A nanobody against the ribonuclease P protein component of a Flavobacteriaceae bacterium

The starting design is a 123-residue nanobody that meets its target, the protein component of ribonuclease P, with all three CDR loops. Every structure and binding outcome described here is computed, not measured. Numbering is sequential along each chain, with no antibody scheme applied.

Target sequence: MIILPPKNNALKLRPLRGNNKIDSLFKNGLTSHSPALILKFQLDDNSLLKEFCVSVSKKKIPRAVDRNKIKRLLREIIRKNYNSIPSGKFLFIYNNNQIPTFASLCNEIEKLLNGL

Starting nanobody: QVQLVESGGGLAQAGGSLRLSCAASGRRSRAYNRAWFRQPPGKEREFVAAGINVNGSTYYADSVKGRFTISRDNAKNTVYLQMNSLKPEDTAVYYCAALNTNDVSNPSKVTYWGQGTQVTVSS

In silico complex, binder last:
């Protein structure tokens, strides 16, 4: 019996996991910038997967509580922008010494994704 | 899918010049790094030149450094290879490439290839 393909099951936004995958993306990924963010990415038009992870510069944001807050904001905004993310692997790096507002991160992520 | 179309190949005399063009089209084609490779007669494809999209950095094989220049026109989504001081050793099929990585000199990392354009340099 042939089951009709379910909508949206083939496109999932998942955590990017594995030190080897993250290290490869950091070293060799395509790069896009905004004032506070670096986006490392690899597009994969033949895949249906969208994988991402977030990182916060320990040098720029020394306190772990602040880094964890920024990571949570990033994940929330990225997930809300699911439809703007193409298939592939994505590493979002917060690289500024100022604690961001939610609105400023929204603007920067939306611009980064729209430029893809 | 990204499509790459080379043009500008042909016959030149040693010491002469040619300019190759590579027009890109397709979804998100502007995000990819762009490079030129070549395949001399009876040899494997070898790296010639590359440009990193985000910062405009360029890289050249030692054999062409100082003679060839890669450039791009973002409005036309076109990459150029200006080839000056041509030598018979530059005779090859030249391929445009698009890469989803900054490891741009490795032909095994190329995501999309163009069809190739023949460059022949006579003595």
């Amino acid at each position: 019996m042939i089951i009709l393909p379910p909508k949206n099951n083939a496109l999932k936004l998942r955590p990017l996991r594995g030190n080897n995958k993250i290290d490869s993306l950091f070293k060799n990924g395509l790069t896009s910038h905004s004032p506070a963010l670096i986006l490392k990415f690899q597009l994969d038009d033949n895949s249906l997967l969208k994988e991402f992870c977030v990182s916060v510069s320990k040098k720029k944001i020394p306190r772990a509580v602040d880094r964890n807050k920024i990571k949570r904001l990033l994940r929330e905004i990225i997930r809300k922008n699911y439809n703007s993310i193409p298939s592939g692997k994505f590493l979002f790096i917060y690289n500024n010494n100022q604690i961001p507002t939610f609105a400023s991160l929204c603007n920067e992520i939306e611009k980064l994704l729209n430029g893809l | 899918q990204v499509q790459l179309v080379e043009s500008g190949g042909g016959l030149a005399q040693a010491g002469g010049s040619l300019r190759l063009s590579c027009a890109a089209s397709g979804r998100r084609s502007r995000a990819y790094n762009r490079a030129w490779f070549r395949q001399p007669p009876g040899k494997e494809r070898e790296f010639v030149a590359a440009g990193i999209n985000v910062n405009g950095s360029t890289y050249y094989a030692d054999s062409v450094k100082g003679r060839f220049t890669i450039s791009r026109d973002n409005a036309k989504n076109t990459v150029y290879l200006q080839m000056n001081s041509l030598k018979p050793e530059d005779t090859a099929v030249y391929y445009c490439a698009a890469l989803n990585t900054n490891d741009v000199s490795n032909p095994s990392k190329v995501t999309y290839w163009g069809q190739g354009t023949q460059v022949t340099v006579s003595s």

In CDR1, Arg28 rests against the target's Leu43, Pro86 and Leu116, Ala31 against its Phe41, and Tyr32 against its Leu43. Val54 of CDR2 lies on target Thr31. CDR3 supplies hydrogen bonds: Asn100 to the target's Gln42 and Leu43, Thr101 to its Asn28, Asn102 to its Asn28 and Gly29, and Tyr112 to its Asp45. Swaps always refer to the nanobody, and each variant is built on and compared with the template, the best design so far.

The first variant, N33A, replaces a CDR1 asparagine that only grazes target Leu30. The modelled interaction gets much stronger, and this becomes the template. Ala33 packs against Leu30, probably suiting that nonpolar strand residue better than an amide does. Nearby contacts rearrange: Tyr32 gains a hydrogen bond to target Asp45, and Ala31 trades target Phe41 for Leu116.

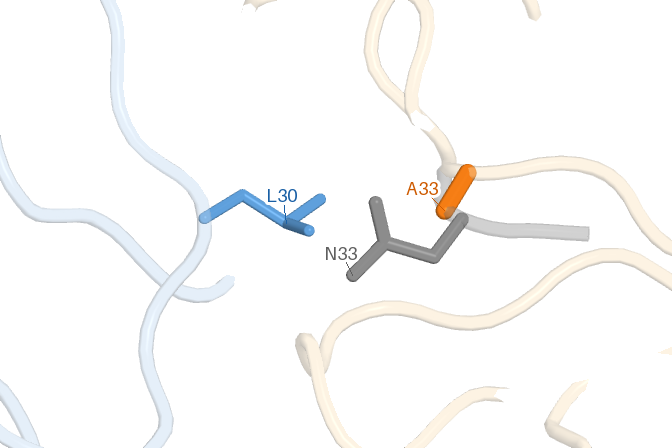
N33A beside target Leu30, with the old side chain in gray, the new one in orange and target residues in blue. These views use one predicted model apiece and draw its polar contacts as dashes; the text counts only contacts that most of the models share.

A33Y/N100L/T101R/Y112V changes the alanine on target Leu30 and three CDR3 residues that hydrogen-bond to the target's Leu43, Asn28 and Asp45, respectively. The modelled interaction is far weaker, and no reliable pose emerges. Crowding at position 33 or lost polar contacts could be responsible, but the four swaps cannot be separated.

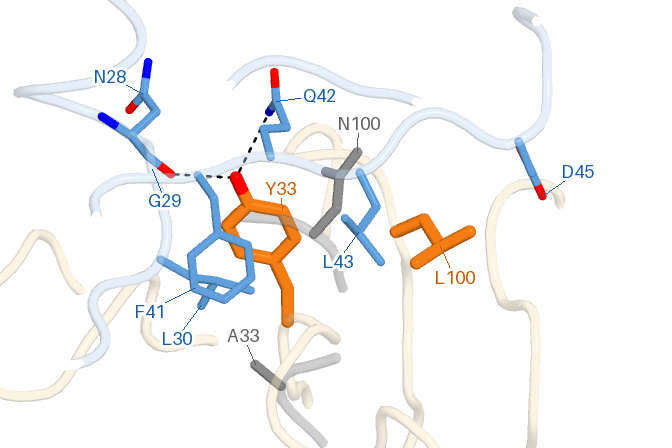
A33Y and N100L with target residues including Leu30, Gln42 and Leu43.

In Y32H/A33D, the swaps fall on the tyrosine touching the target's Leu43 and Asp45 and the alanine on its Leu30. The result is a much weaker modelled interaction, with an uncertain binding position. A carboxylate is probably a poor neighbour for leucine, though histidine may contribute too.

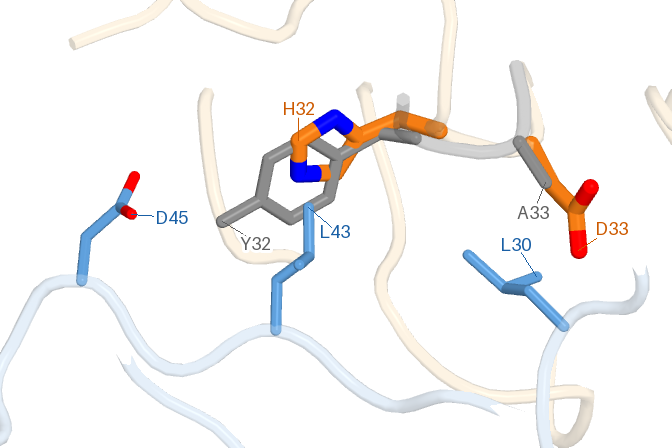
Y32H and A33D near target Leu30, Leu43 and Asp45.

R30K/Y32H pairs the same tyrosine swap with a change to Arg30, which brushes target Asn114. The modelled interaction weakens sharply. Lys30 remains peripheral, while His32 only skims the target's Leu30, Leu43 and Asp45. Losing tyrosine's packing and hydrogen bond is the likelier cause, although neither swap is isolated.

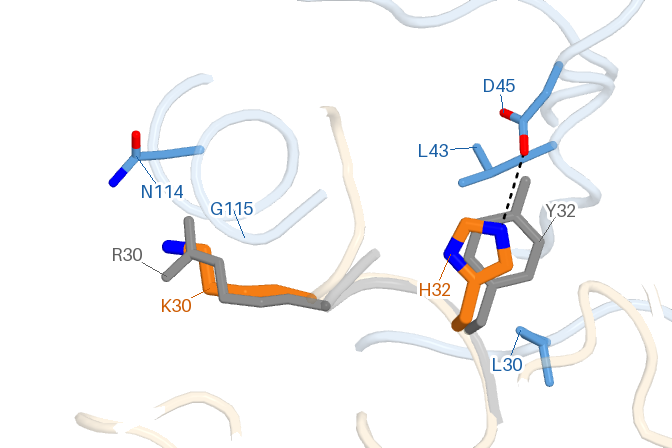
Y32H and R30K with target Leu30, Leu43, Asp45, Asn114 and Gly115.

Y32L alters only the tyrosine that lies on target Leu43 and bonds to Asp45. This greatly weakens the modelled interaction. Leu32 keeps neither contact, and Ala33 comes off target Leu30. Hydrophobicity alone seems insufficient here, where tyrosine offers both a broad ring and a far-reaching hydroxyl.

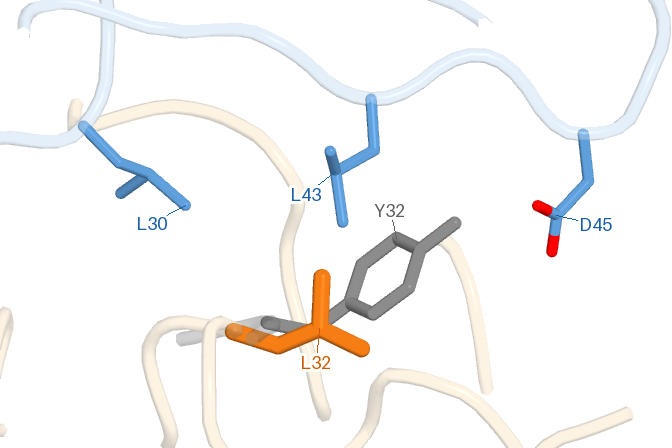
Y32L among target Leu30, Leu43 and Asp45.

A31M/N100V replaces the alanine against target Leu116 and the asparagine bonded to the backbone of target Leu43. The modelled interaction becomes far weaker, and the nanobody cannot be placed with confidence. Methionine may be too large, and valine has no side-chain group for hydrogen bonding; either could matter.

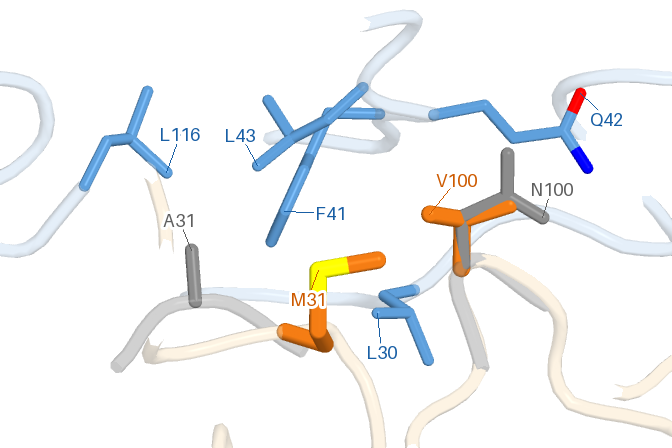
A31M and N100V laid onto the template's pose, near target Phe41, Gln42, Leu43 and Leu116.

A31E changes that alanine on target Leu116 by itself. A much weaker modelled interaction follows. Glu31 reaches the target's Leu43 as well as Leu116, but Ala33 loses target Leu30. The extra contact probably cannot repay the cost of putting a larger, charged group among leucines.

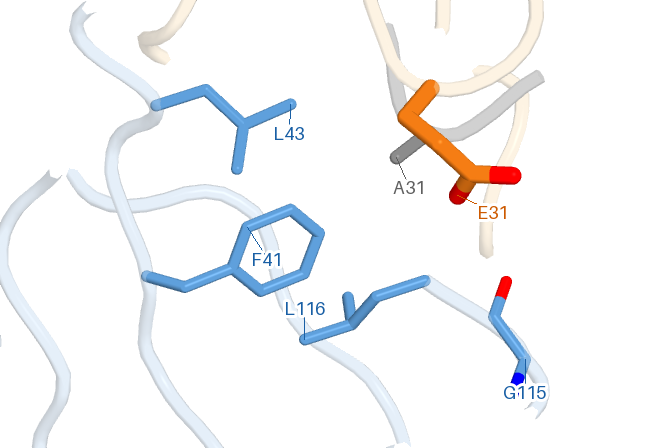
A31E with target Phe41, Leu43, Gly115 and Leu116.

R28Y/A31G again changes the alanine, together with Arg28, which lies on target Pro86 and bonds to the backbone of Leu116. The modelled interaction gets stronger, and both swaps enter the template. Tyr28 packs against the target's Pro86 and Leu116 and hydrogen-bonds to the backbone of its Asn83. Gly31 makes only light contacts, while Arg30 settles against target Leu116. An aromatic ring suits a proline and leucine surface, and glycine may give the loop room, but their shares of the gain are unknown.

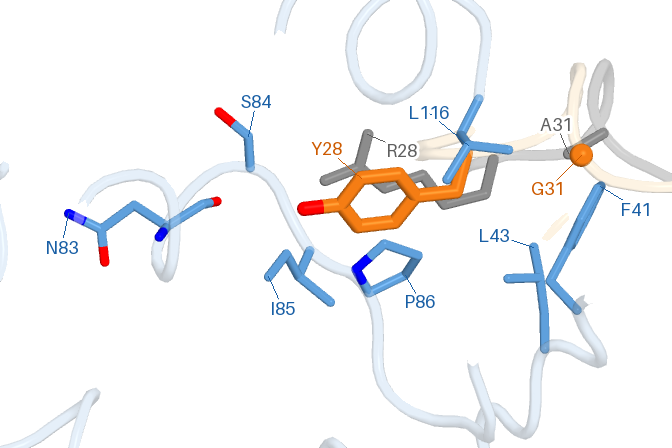
R28Y and A31G with target residues including Phe41, Asn83, Pro86 and Leu116.

Y28I/A33Q replaces that new tyrosine, with its contacts to target Asn83, Pro86 and Leu116, and the alanine on target Leu30. The modelled interaction weakens greatly, leaving no dependable pose. Isoleucine lacks the ring and hydroxyl, and glutamine restores an amide where removing one helped, so both are suspects.

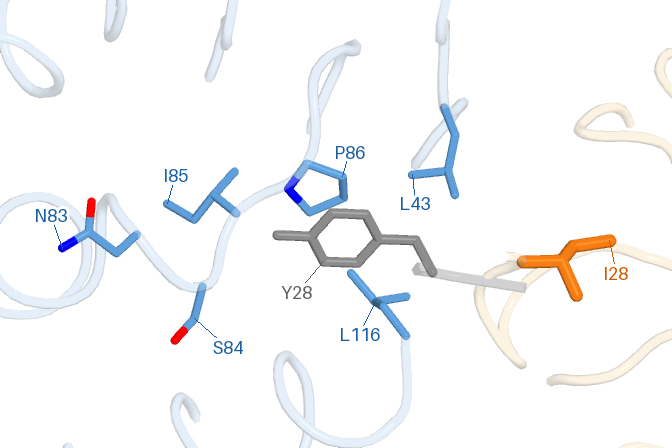
Y28I laid onto the template's pose, near target Asn83, Pro86 and Leu116.

T101Y changes the CDR3 threonine that hydrogen-bonds to the backbone of target Asn28. The modelled interaction gets weaker. Tyr101 lies against Asn28 without that bond, which suggests a small polar side chain fits here better than a large ring.

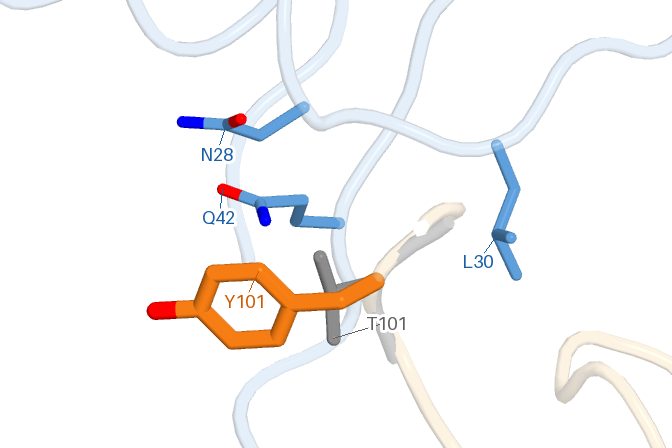
T101Y beside target Asn28, Leu30 and Gln42.

D103N concerns a CDR3 aspartate with no lasting target contact. The modelled interaction is essentially unchanged, and the template stays. Asn103 also remains clear of the target, so the charge here seems to matter little.

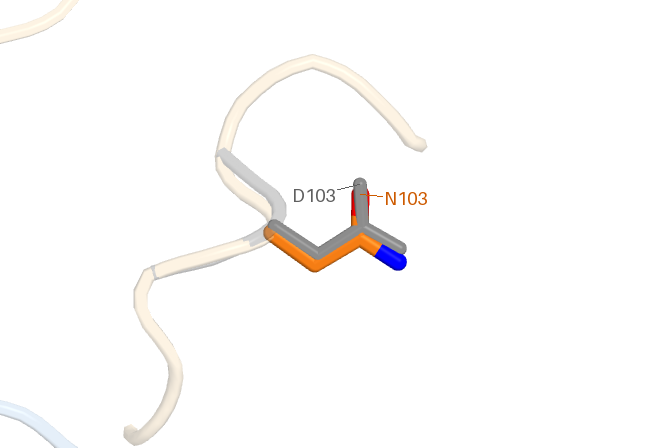
D103N, with no target residue close enough to be drawn.

I52V/N53F/L99I/D103N combines that swap with three others. Ile52 in CDR2 and Leu99 in CDR3 both graze target Leu30, while Asn53 rests on target Thr31 and bonds to its backbone. This strengthens the modelled interaction, and all four swaps are carried forward. Val52 now packs on Leu30, Ile99 still only brushes it, and Phe53 has no persistent target contact. Asn55 takes over bonding to the Thr31 backbone, and Val54 reaches target Phe41, while Thr101 loses its bond to target Asn28. A better-seated CDR2 may explain the gain, but no single swap can be credited.

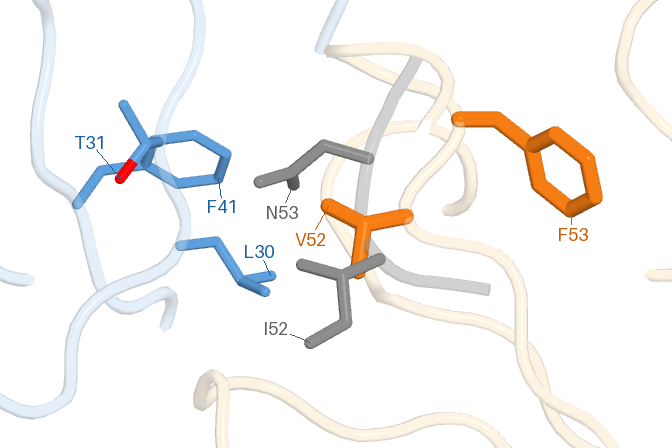
N53F and I52V with target Leu30, Thr31 and Phe41.

N55V replaces the asparagine now bonded to the backbone of target Thr31. The modelled interaction comes out weaker. Val55 merely skims the target's Thr31, Ser32 and His33, and Val52 and Val54 lose their packing on target Leu30 and Phe41. The hydrogen bond probably helps hold CDR2 against this strand.

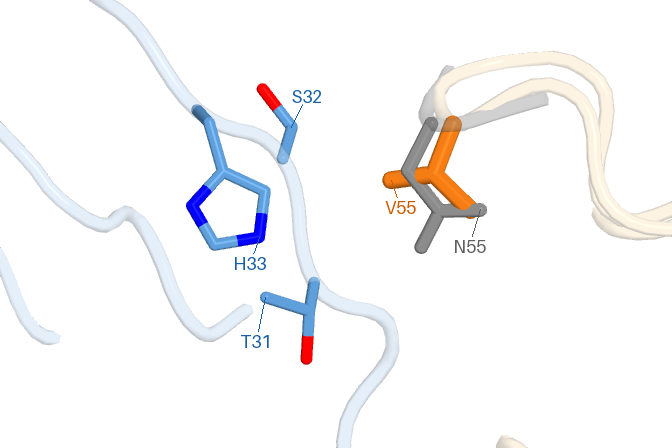
N55V along target Thr31, Ser32 and His33.

G31I/N102T changes the glycine lying lightly near target Phe41 and Leu116, and Asn102, which bonds to the backbones of target Lys27 and Asn28 and packs on the latter. The modelled interaction is much weaker, with no trustworthy pose. Isoleucine may crowd CDR1, or threonine may fail to reproduce asparagine's bonding.

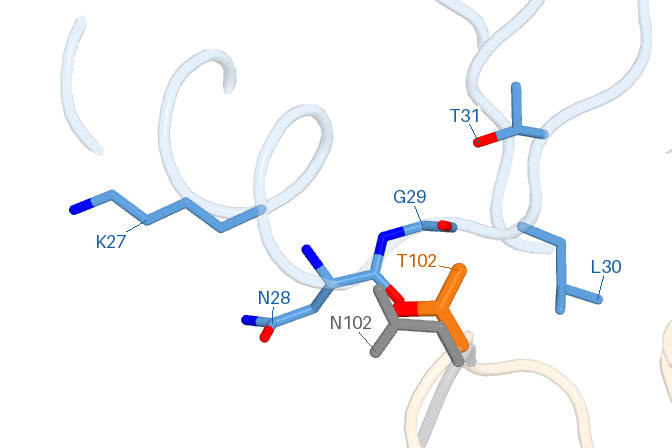
N102T laid onto the template's pose, beside target Lys27, Asn28 and Gly29.

V54I enlarges the CDR2 valine resting on target Ser32 and Phe41. The strength of the modelled interaction stays about the same, and the template keeps valine. Ile54 touches the same two residues, so its extra carbon appears tolerated without adding anything.

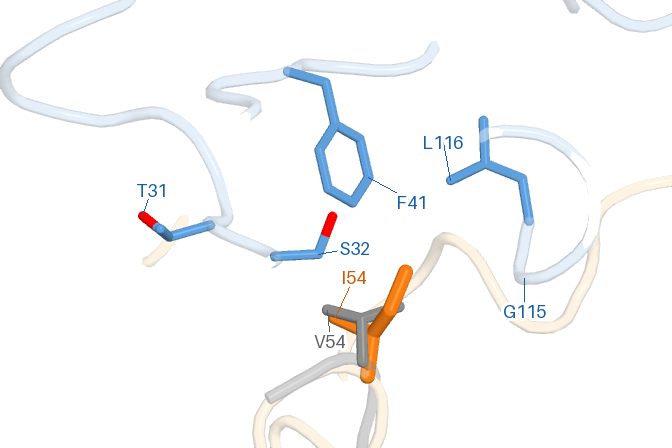
V54I with target residues including Ser32 and Phe41.

G31R/N100D/T101S/N102G changes the lightly touching CDR1 glycine and three consecutive CDR3 residues. Asn100 and Thr101 lie against target Gln42, Asn100 also bonds to the backbone of target Leu43, and Asn102 holds the target's Lys27 and Asn28. The modelled interaction is greatly weakened and the pose is unresolved. Added bulk in CDR1 and the loss of two CDR3 amides are both plausible causes.

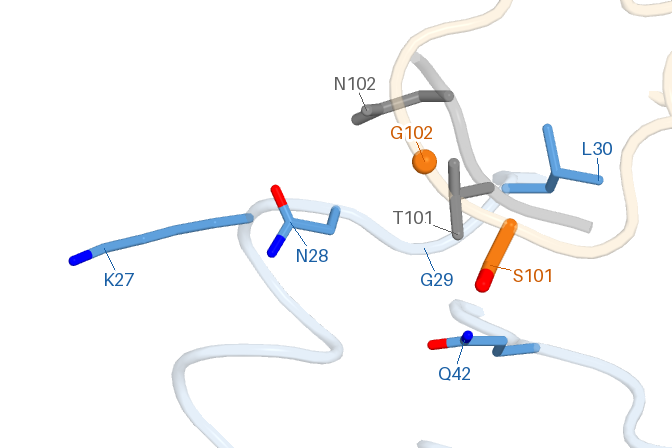
N102G and T101S laid onto the template's pose, near target Lys27, Asn28 and Gln42.

N100D isolates one of those swaps, at the asparagine contacting target Gln42 and the Leu43 backbone. On its own it makes the modelled interaction far weaker. The nanobody shifts, Asp100 only grazes target Asn83, and Arg30 leaves target Leu116. Aspartate has nearly asparagine's shape but cannot donate a side-chain hydrogen bond, which is probably what the Leu43 backbone needs.

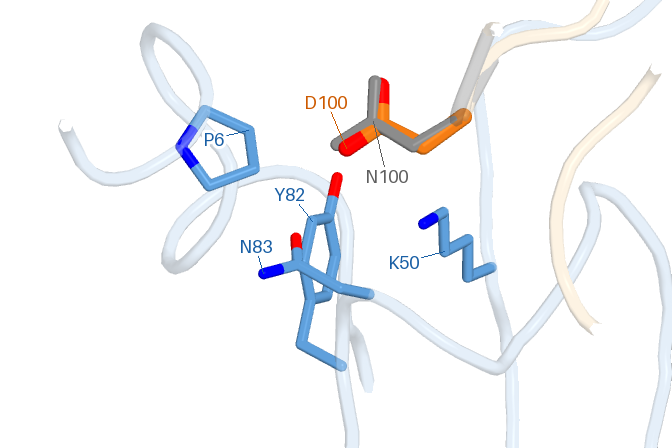
N100D with the template laid onto the new pose, showing target Pro6, Lys50, Tyr82 and Asn83.

The best design overall carries R28Y/A31G/N33A/I52V/N53F/L99I/D103N. Its modelled interaction is much stronger than the starting design's, and its interface is predicted with confidence.

Final nanobody: QVQLVESGGGLAQAGGSLRLSCAASGRYSRGYARAWFRQPPGKEREFVAAGVFVNGSTYYADSVKGRFTISRDNAKNTVYLQMNSLKPEDTAVYYCAAINTNNVSNPSKVTYWGQGTQVTVSS

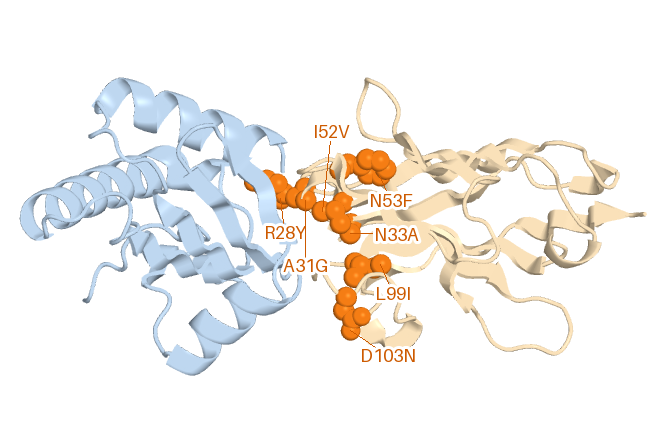
The final complex, with the target in pale blue, the nanobody in pale orange and side chains that differ from the start as orange spheres.

Against this target, the predictions favor close nonpolar packing bordered by hydrogen bonds, many of them to backbone. The target's Leu30 is best met by compact side chains, Ala33 and, with less direct evidence, Val52. Its Phe41 accepts valine or isoleucine at nanobody position 54. Tyr32 spans the target's Leu43 and Asp45, and Tyr28, introduced together with Gly31, covers its Pro86 and Leu116. Asparagines at nanobody positions 55, 100 and 102 engage the target backbone at Thr31, Leu43 and Lys27/Asn28, respectively, with single swaps supporting the first two.

The predictions argue against glutamate at nanobody position 31, leucine at 32, valine at 55, aspartate at 100 and tyrosine at 101. Other large side chains at 31, and large or charged ones at 33, also look unfavorable, though they appear only in combined swaps.